The target was a 3-hydroxyacyl-CoA dehydrogenase family protein from Clavibacter michiganensis.

Target sequence: MLPIVMQRERSGYVLNTMLAPFMRAAAELLMGGYADVETIDATWRTATGSPYGPFQIYDAIGLRNSYATARMSADPKVRAWAEYLHENYVRHGRTGIETGEGFYRYPSA

Starting minibinder sequence: VRPRLQRRLIREHRRYARIAKRMKRNGSSPEKVERARSTALAYLIAAALNGDPEAFRMLRDFFRSQ

Structure prediction before any mutation:
Amino acid sequence: MLPIVMQRERSGYVLNTMLAPFMRAAAELLMGGYADVETIDATWRTATGSPYGPFQIYDAIGLRNSYATARMSADPKVRAWAEYLHENYVRHGRTGIETGEGFYRYPSA
Amino acid sequence: VRPRLQRRLIREHRRYARIAKRMKRNGSSPEKVERARSTALAYLIAAALNGDPEAFRMLRDFFRSQ
């Protein structure tokens, strides 16, 4: 029982440690002008078979939520992402699925 | 087997969400509570990336319950 519980706690830590940098890497590719939103998501979907790419995930989370979290980070690169989200999306009311528009448009919203 | 994986990831999300709530109720440090909530979020993101449409919708609700 105890080893199984410890293994699940370790697995949760491992997963969390890998997913945060994944979402951040997508943000850095976009901010750096390496590729656009559609290209990054399509590359991920094609390469992995996932029906969603990282910017579709950001739109589901809500860009206001991502902005609120990122602006409090001790990492200046994460705070730069918060500013990018605010200037290009949040201040314009484009906060994701909840508003019908974020990185993408959601007509049925 | 994607549906079985999706169900397992959602089960782990819910488990860690309950752990975080229990820790907060029991007076655990804010650091421990936030670690459990962050883990719950990670499982939810993983479920969404694996195509669970319920997980995709649940991502919006996760932050409303903070």
């Amino acid at each position: 029982m105890l080893p199984i519980v410890m293994q699940r706690e370790r697995s949760g830590y491992v997963l969390n440690t890998m997913l945060a940098p994944f979402m951040r890497a997508a943000a850095e590719l976009l901010m750096g002008g390496y590729a656009d939103v559609e290209t990054i998501d399509a590359t991920w979907r094609t390469a992995t078979g996932s029906p969603y790419g990282p910017f579709q995930i950001y739109d589901a989370i809500g860009l206001r939520n991502s902005y609120a979290t990122a602006r409090m980070s001790a990492d200046p690169k994460v705070r730069a992402w918060a500013e990018y989200l605010h200037e290009n999306y949040v201040r314009h009311g484009r906060t994701g699925i909840e508003t019908g528009e974020g990185f993408y448009r959601y007509p049925s919203a | 087997v994607r549906p079985r994986l999706q169900r397992r990831l959602i089960r782990e999300h819910r488990r860690y969400a309950r752990i975080a709530k229990r820790m907060k109720r029991n007076g655990s440090s804010p650091e421990k509570v936030e670690r459990a909530r962050s883990t719950a979020l990670a499982y939810l993101i993983a479920a969404a990336l694996n195509g669970d449409p319920e997980a995709f919708r649940m991502l919006r609700d996760f932050f409303r319950s903070q």

All structures, and all effects on binding, were computed rather than measured.

## Trial 1: Position 60

Changing binder Arg60 to Leu, in helix 3, was predicted to weaken binding. Arginine had rested against target Ala60, and their backbones had shared a hydrogen bond. Leucine still touched that residue and also reached target Ile97, but the bond disappeared, as did one from binder Tyr43 to the backbone of target Gly12. The added nonpolar contact apparently did not repay these losses, and the starting design remained the current lead.

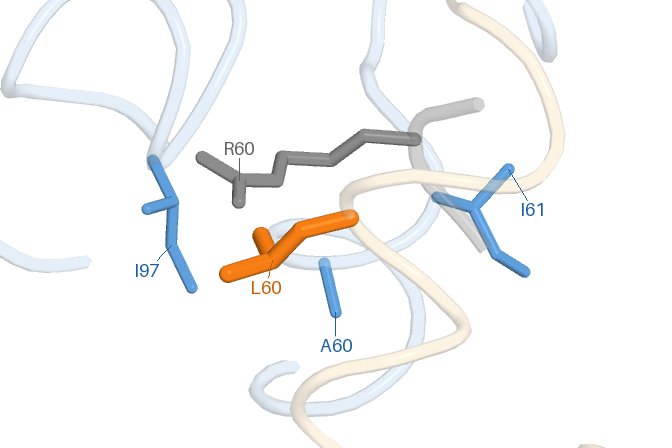
Binder Arg60 to Leu near target Ala60, Ile61 and Ile97, with the old side chain gray, the new one orange and target residues blue. Here and below, any dashes link polar atoms that lie close in one sampled model; only those that persist from model to model count as bonds in the text.

## Trial 2: Position 53

The replacement of binder Pro53 to Arg, in helix 3, was expected to enhance affinity. Both residues only grazed target Tyr52, so the contacts did not explain the gain. Proline restricts the backbone and lacks an amide hydrogen, and removing it may have let the helix settle more favorably. This variant became the current lead.

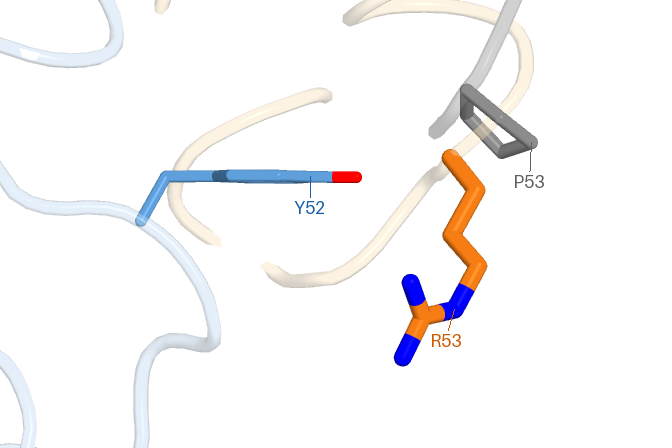
Binder Pro53 to Arg beside target Tyr52.

## Trial 3: Positions 48 and 51

With Ala48 to Ile in helix 2 and Gly51 to Phe in the following loop, the binder was predicted to bind far more weakly. Both original residues had brushed target Pro51, and the alanine had also skimmed target Tyr52 and Ile57. The variant could not be placed reliably on the target. Crowding was plausible, although this trial could not separate the two replacements.

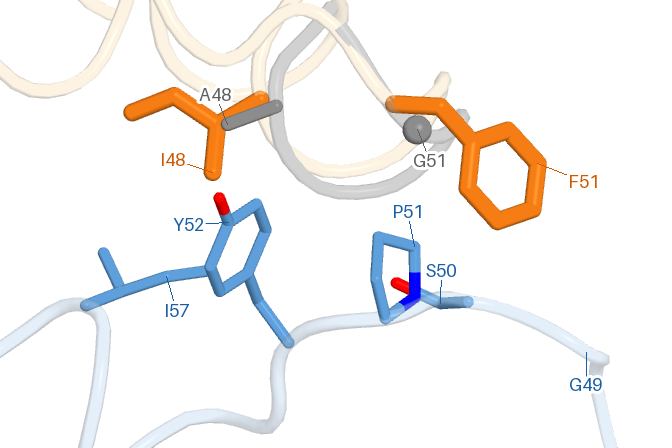
Binder Ala48 to Ile and Gly51 to Phe near target Ser50, Pro51, Tyr52 and Ile57.

## Trial 4: Position 45

Binder Ile45 to Arg, in helix 2, was expected to reduce affinity sharply. Isoleucine had nestled among target Leu19, Ile57 and Ile61. Arginine kept these neighbors and added a hydrogen bond to target Asn16, but probably paid heavily for bringing a charge into hydrophobic surroundings. Among other shifts, binder Glu12 lost its salt bridge to target Arg8. Isoleucine was retained.

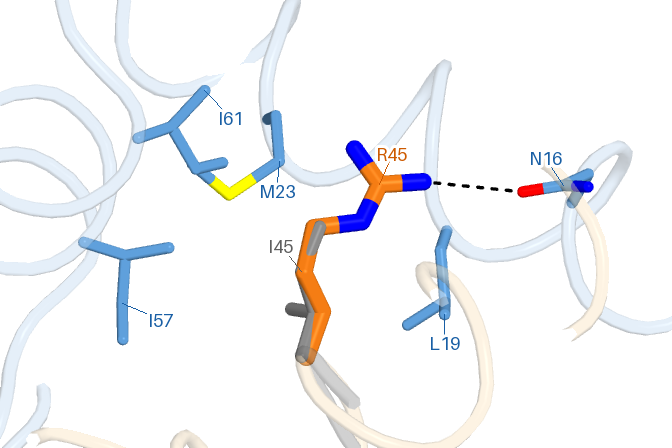
Binder Ile45 to Arg among target Asn16, Leu19, Met23, Ile57 and Ile61.

## Trial 5: Position 48

Weaker binding was predicted for binder Ala48 to Leu. Like alanine, leucine made only glancing contact with target Pro51 and Tyr52. Meanwhile, binder Phe56 and Leu59 both lost their packing against target Ile57, suggesting that the larger side chain disturbed the seating of helix 3. The current lead was unchanged.

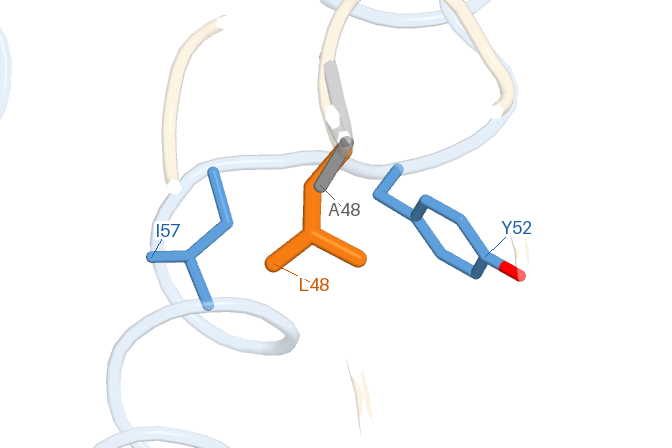
Binder Ala48 to Leu near target Tyr52 and Ile57.

## Trial 6: Positions 42 and 48

Together, binder Ala42 to Gly and Ala48 to Gln were predicted to weaken binding greatly. Binder Ala42 had lain against target Leu15 and Asn16, whereas the variant had no dependable bound arrangement. Glycine removes a methyl group and tends to destabilize helices, while glutamine adds polar bulk. Either could have mattered, and neither was kept.

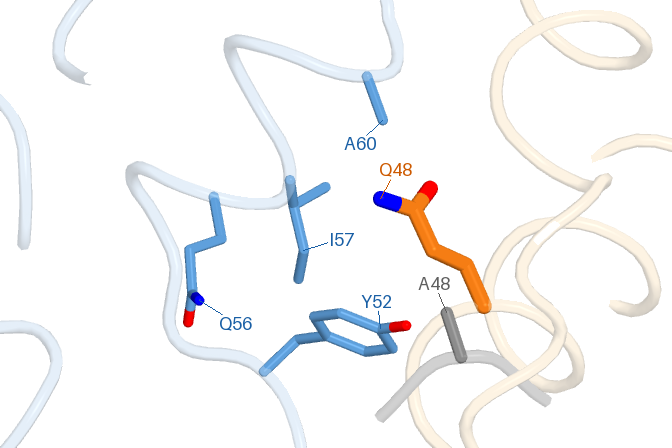
Binder Ala48 to Gln with target Tyr52, Gln56, Ile57 and Ala60.

## Trial 7: Position 15

Binder Arg15 to Glu, in helix 1, was expected to leave affinity essentially unchanged. Arginine had leaned on target Arg8 despite their like charges. Glutamate removed that repulsion but scarcely reached the target residue, which binder Tyr16 now lay against. These effects may have canceled, and the current lead kept arginine.

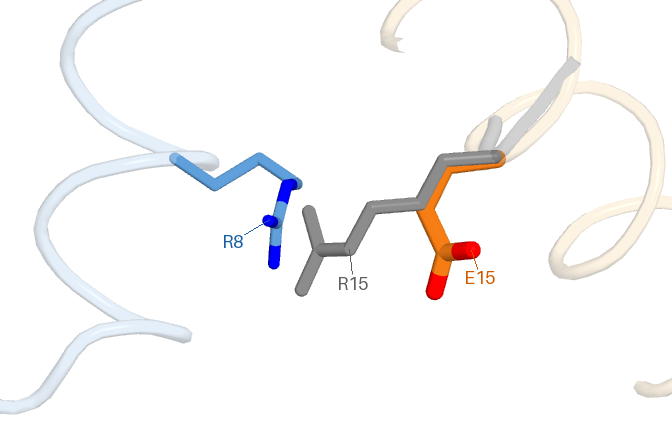
Binder Arg15 to Glu beside target Arg8.

## Trial 8: Position 48

On its own, binder Ala48 to Ile was predicted to weaken binding. Isoleucine made fuller contact with target Tyr52 and Ile57 than alanine had. However, binder Phe56 lost its hold on target Ile57, and binder Glu12 and Tyr16 lost their polar links to target Arg8. Closer local packing seemed to compromise the wider fit, so alanine stayed.

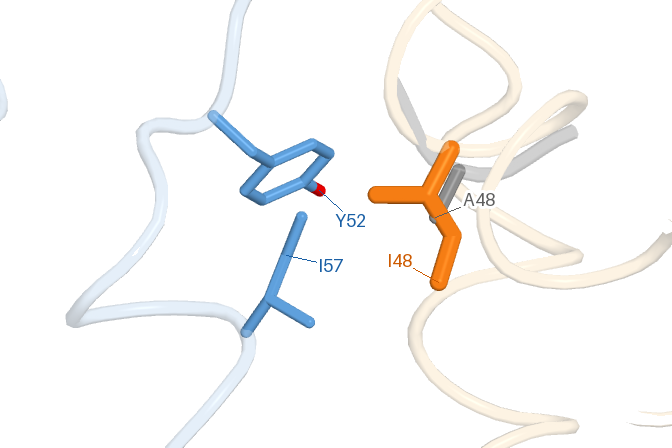
Binder Ala48 to Ile near target Tyr52 and Ile57.

## Trial 9: Position 39

A binder carrying Thr39 to Asn, in helix 2, was predicted to bind more tightly. Both side chains sat against target Gly12, where the absence of a side chain allows close approach. Elsewhere, binder Tyr16 gained packing and a hydrogen bond to that glycine's backbone, while binder Ala46 eased off target Leu15. The benefit may therefore have been indirect. This design became the current lead.

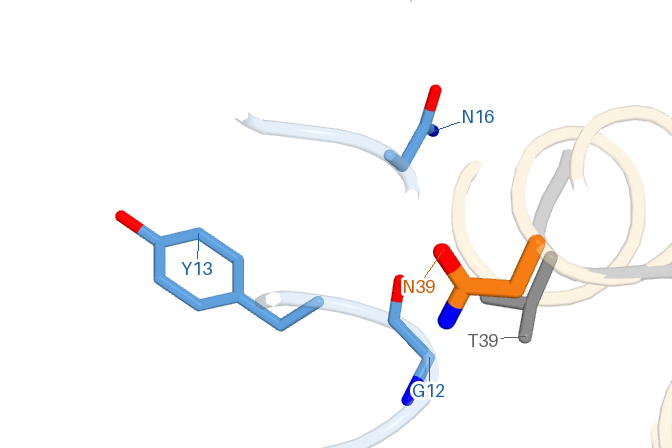
Binder Thr39 to Asn near target Gly12, Tyr13 and Asn16.

## Trial 10: Position 46

Reduced affinity was expected from binder Ala46 to Tyr, in helix 2. Alanine had hardly met target Leu15 and Leu19, whereas tyrosine pressed against Leu15. Binder Ala48 and Leu49 also gained contacts, but the backbone hydrogen bond between binder Arg60 and target Ala60 was lost. Accommodating the ring may have cost more than it returned, and the variant was set aside.

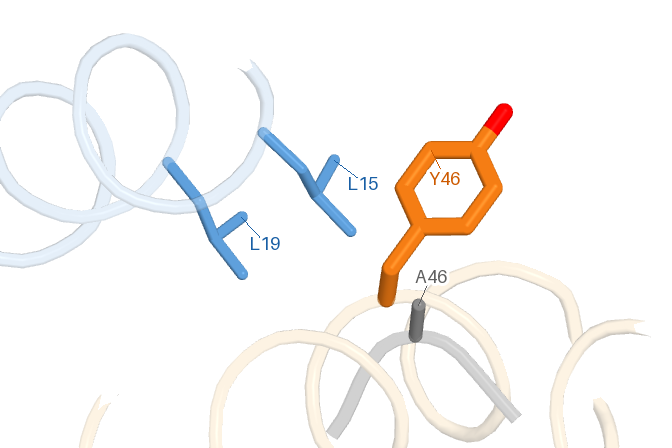
Binder Ala46 to Tyr beside target Leu15 and Leu19.

## Trial 11: Position 51

Binder Gly51 to Met was predicted to weaken binding severely. Glycine had lightly touched target Pro51, but no trustworthy complex emerged with methionine. The loop may have needed glycine's small size or its unusual range of backbone angles, which could also have contributed to the outcome of trial 3. Glycine was retained.

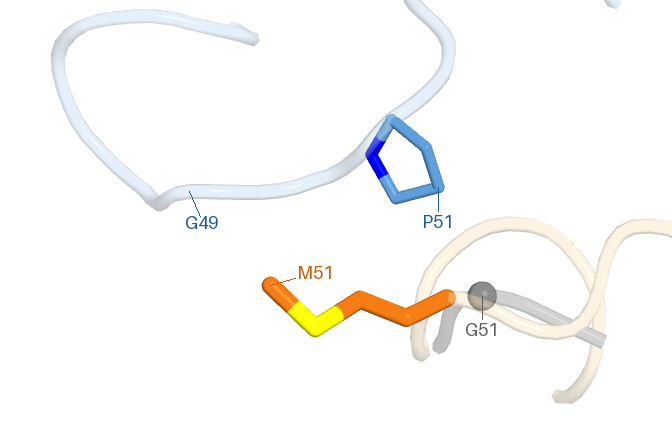
Binder Gly51 to Met near target Gly49 and Pro51.

## Trial 12: Positions 46 and 63

Combining binder Ala46 to Tyr with Phe63 to Tyr, in helix 3, was expected to enhance affinity. This time binder Tyr46 merely brushed target Leu19. Binder Tyr63 kept phenylalanine's contact with target Asn65 but lost that with target Ile61. Binder Glu34 gained a hydrogen bond to target Thr69 and contact with target Met72, and binder Asn39 bonded to target Asn16.

Comparison with trial 10 pointed to the replacement at position 63 as decisive, at least alongside binder Tyr46. Its hydroxyl may have suited the polar surroundings of target Asn65. Both replacements entered the current lead.

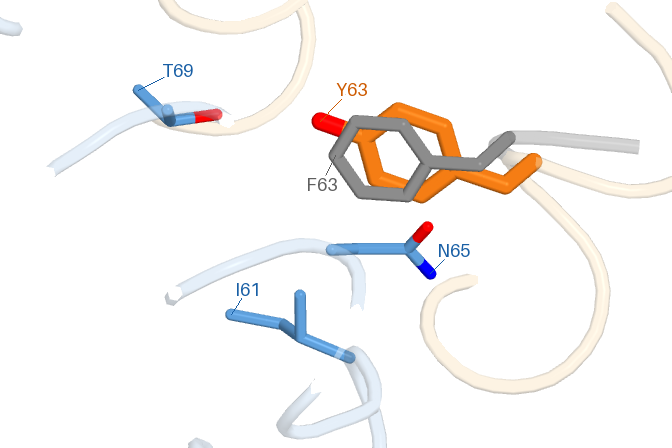
Binder Phe63 to Tyr near target Ile61, Asn65 and Thr69.

## Trial 13: Position 56

Binder Phe56 to Tyr, in helix 3, was predicted to preserve binding at about the same strength. Either ring lay among target Tyr52, Gln56, Ile57, Ala60 and Ile97. Tyrosine added a hydrogen bond to the backbone of target Gln56, perhaps only offsetting the cost of removing water from its hydroxyl. The current lead kept phenylalanine.

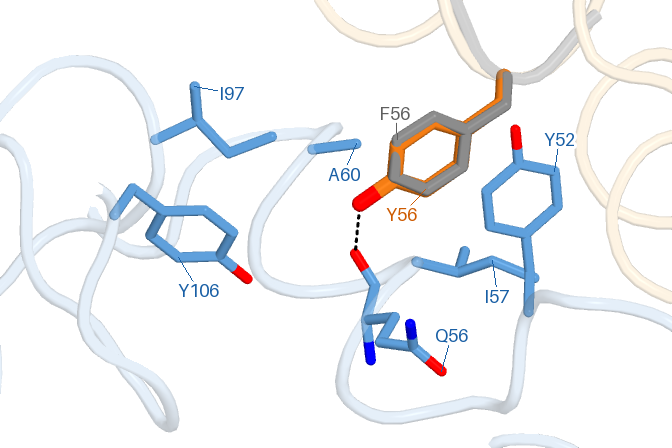
Binder Phe56 to Tyr among target Tyr52, Gln56, Ile57, Ala60 and Ile97.

## Trial 14: Position 38

With Ser38 to Asn, in helix 2, the binder was predicted to bind more weakly. Serine had formed a hydrogen bond with target Asn16. Asparagine made little contact there, and neighboring binder Asn39 lost its own bond to that residue. The shorter serine probably matched the required geometry better, and it was retained.

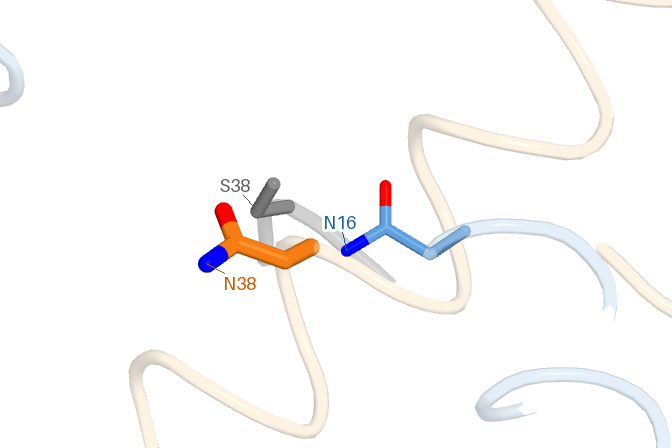
Binder Ser38 to Asn beside target Asn16.

## Trial 15: Position 39

Binder Asn39 to Trp was expected to reduce affinity. Tryptophan spread across target Gly12, Tyr13 and Asn16, but the hydrogen bonds from binder positions 38 and 39 to target Asn16 vanished. Broader coverage appeared to be a poor exchange for these polar interactions, and the current lead stood.

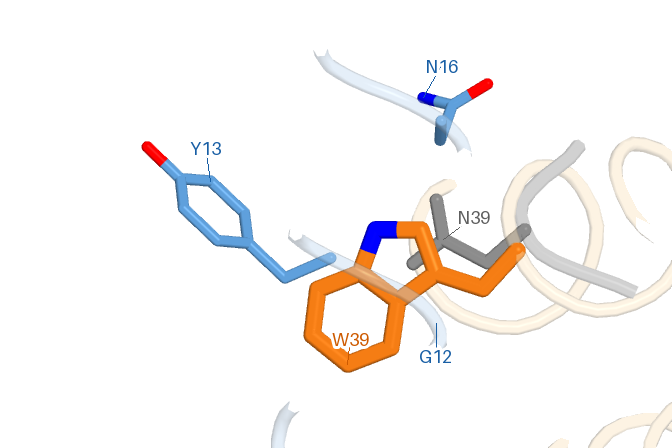
Binder Asn39 to Trp near target Gly12, Tyr13 and Asn16.

## Trial 16: Position 39

Reverting binder Asn39 to Thr was predicted to weaken binding greatly. Threonine still met target Gly12 but made no hydrogen bond to target Asn16. Binder Glu34 also lost target Thr69 and Met72, and binder Tyr43 lost its bond to target Ser11. Asparagine, which was kept, seemed to help position much of helix 2.

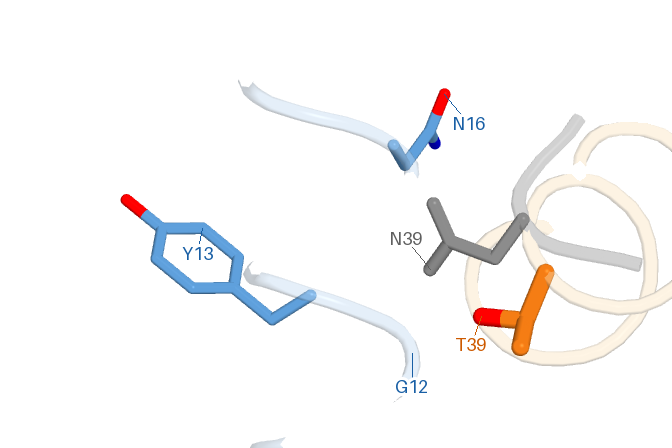
Binder Asn39 to Thr with target Gly12, Tyr13 and Asn16.

## Trial 17: Position 46

Affinity was expected to fall with binder Tyr46 to Leu. Tyrosine had only skirted target Leu19, while leucine settled against target Leu15. Yet the contacts that binder Glu34 and Asn39 had gained in trial 12 disappeared. Tyrosine stayed, its value apparently indirect and, given trial 10, dependent on the surrounding sequence.

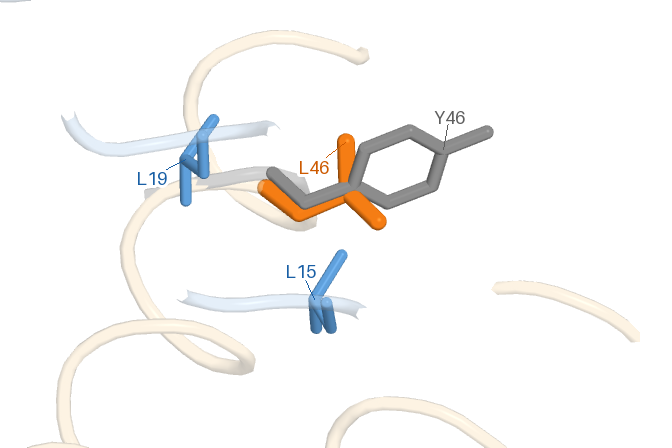
Binder Tyr46 to Leu beside target Leu15 and Leu19.

## Trial 18: Position 51

Binder Gly51 to Asp was predicted to weaken binding. In the current lead, glycine's backbone formed a hydrogen bond with target Ser50. Aspartate instead rested on target Pro51, while binder Ala48 lost its links to target Ser50 and Ile57. As with methionine, a side chain seemed to distort the loop, and the replacement was dropped.

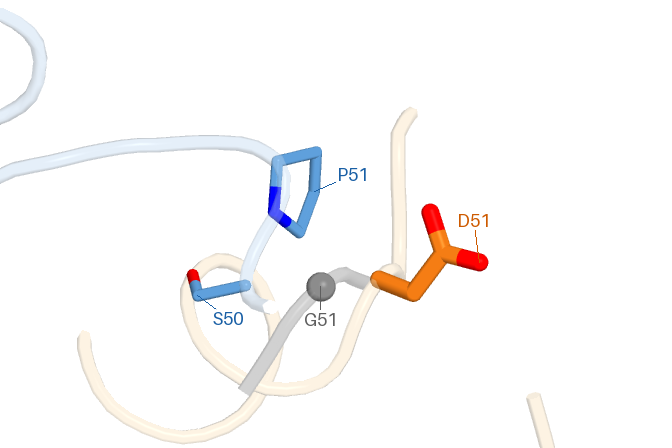
Binder Gly51 to Asp near target Ser50 and Pro51.

## Trial 19: Position 53

Returning binder Arg53 to Pro was expected to reduce affinity sharply. Arginine by now lay along target Pro51 and Tyr52, whereas proline had no consistent target contact. Binder Ile45 also lost target Met23, and binder Ala48 lost target Ser50 and Ile57. Proline's rigidity may have altered the adjoining loop, consistent with trial 2. Arginine was retained.

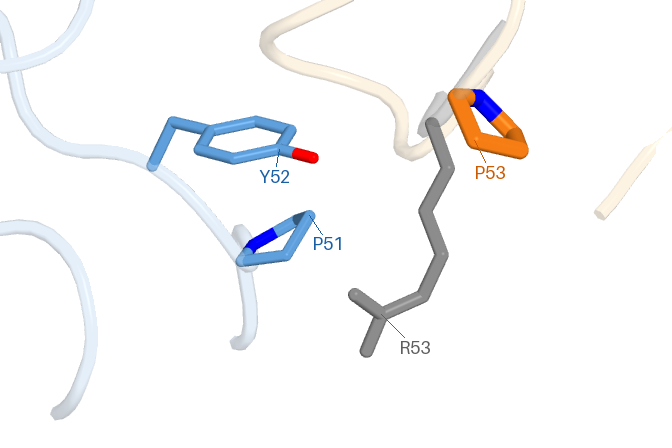
Binder Arg53 to Pro near target Pro51 and Tyr52.

## The resulting design

The best design carried Thr39 to Asn, Ala46 to Tyr, Pro53 to Arg and Phe63 to Tyr, and was predicted to bind far more tightly than the starting binder.

Final sequence: VRPRLQRRLIREHRRYARIAKRMKRNGSSPEKVERARSNALAYLIYAALNGDREAFRMLRDFYRSQ

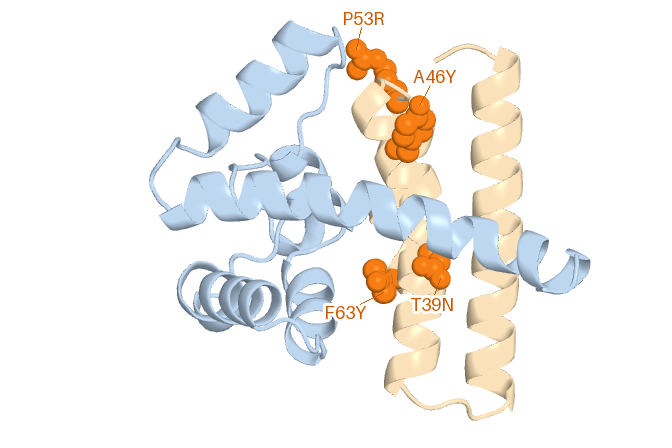
The final complex, with the target pale blue, the binder pale orange and side chains that differ from the start as orange spheres.

The predictions favored a hydrophobic center. Binder Ile45, Leu49, Phe56 and Leu59 surrounded target Ile57 and extended over target Leu19, Phe22 and Ile61, although the two binder leucines were never varied. Binder position 56 accepted either phenylalanine or tyrosine, whereas arginine at 45 was strongly disfavored.

Around this center, the models preferred compact polar side chains, binder Ser38 and Asn39, for hydrogen bonding to target Asn16. Binder Tyr16 and Tyr43 engaged target Ser11 and Gly12, and binder Glu34 reached target Thr69, though none was tested by replacement. The predictions also favored arginine at binder positions 53 and 60, and tyrosine at 46 when paired with tyrosine at 63.

Near target Ser50 to Tyr52, they favored keeping binder Ala48 and Gly51 small and avoiding proline at binder position 53. Larger side chains that gained local contact while disrupting interactions elsewhere were repeatedly predicted to weaken binding.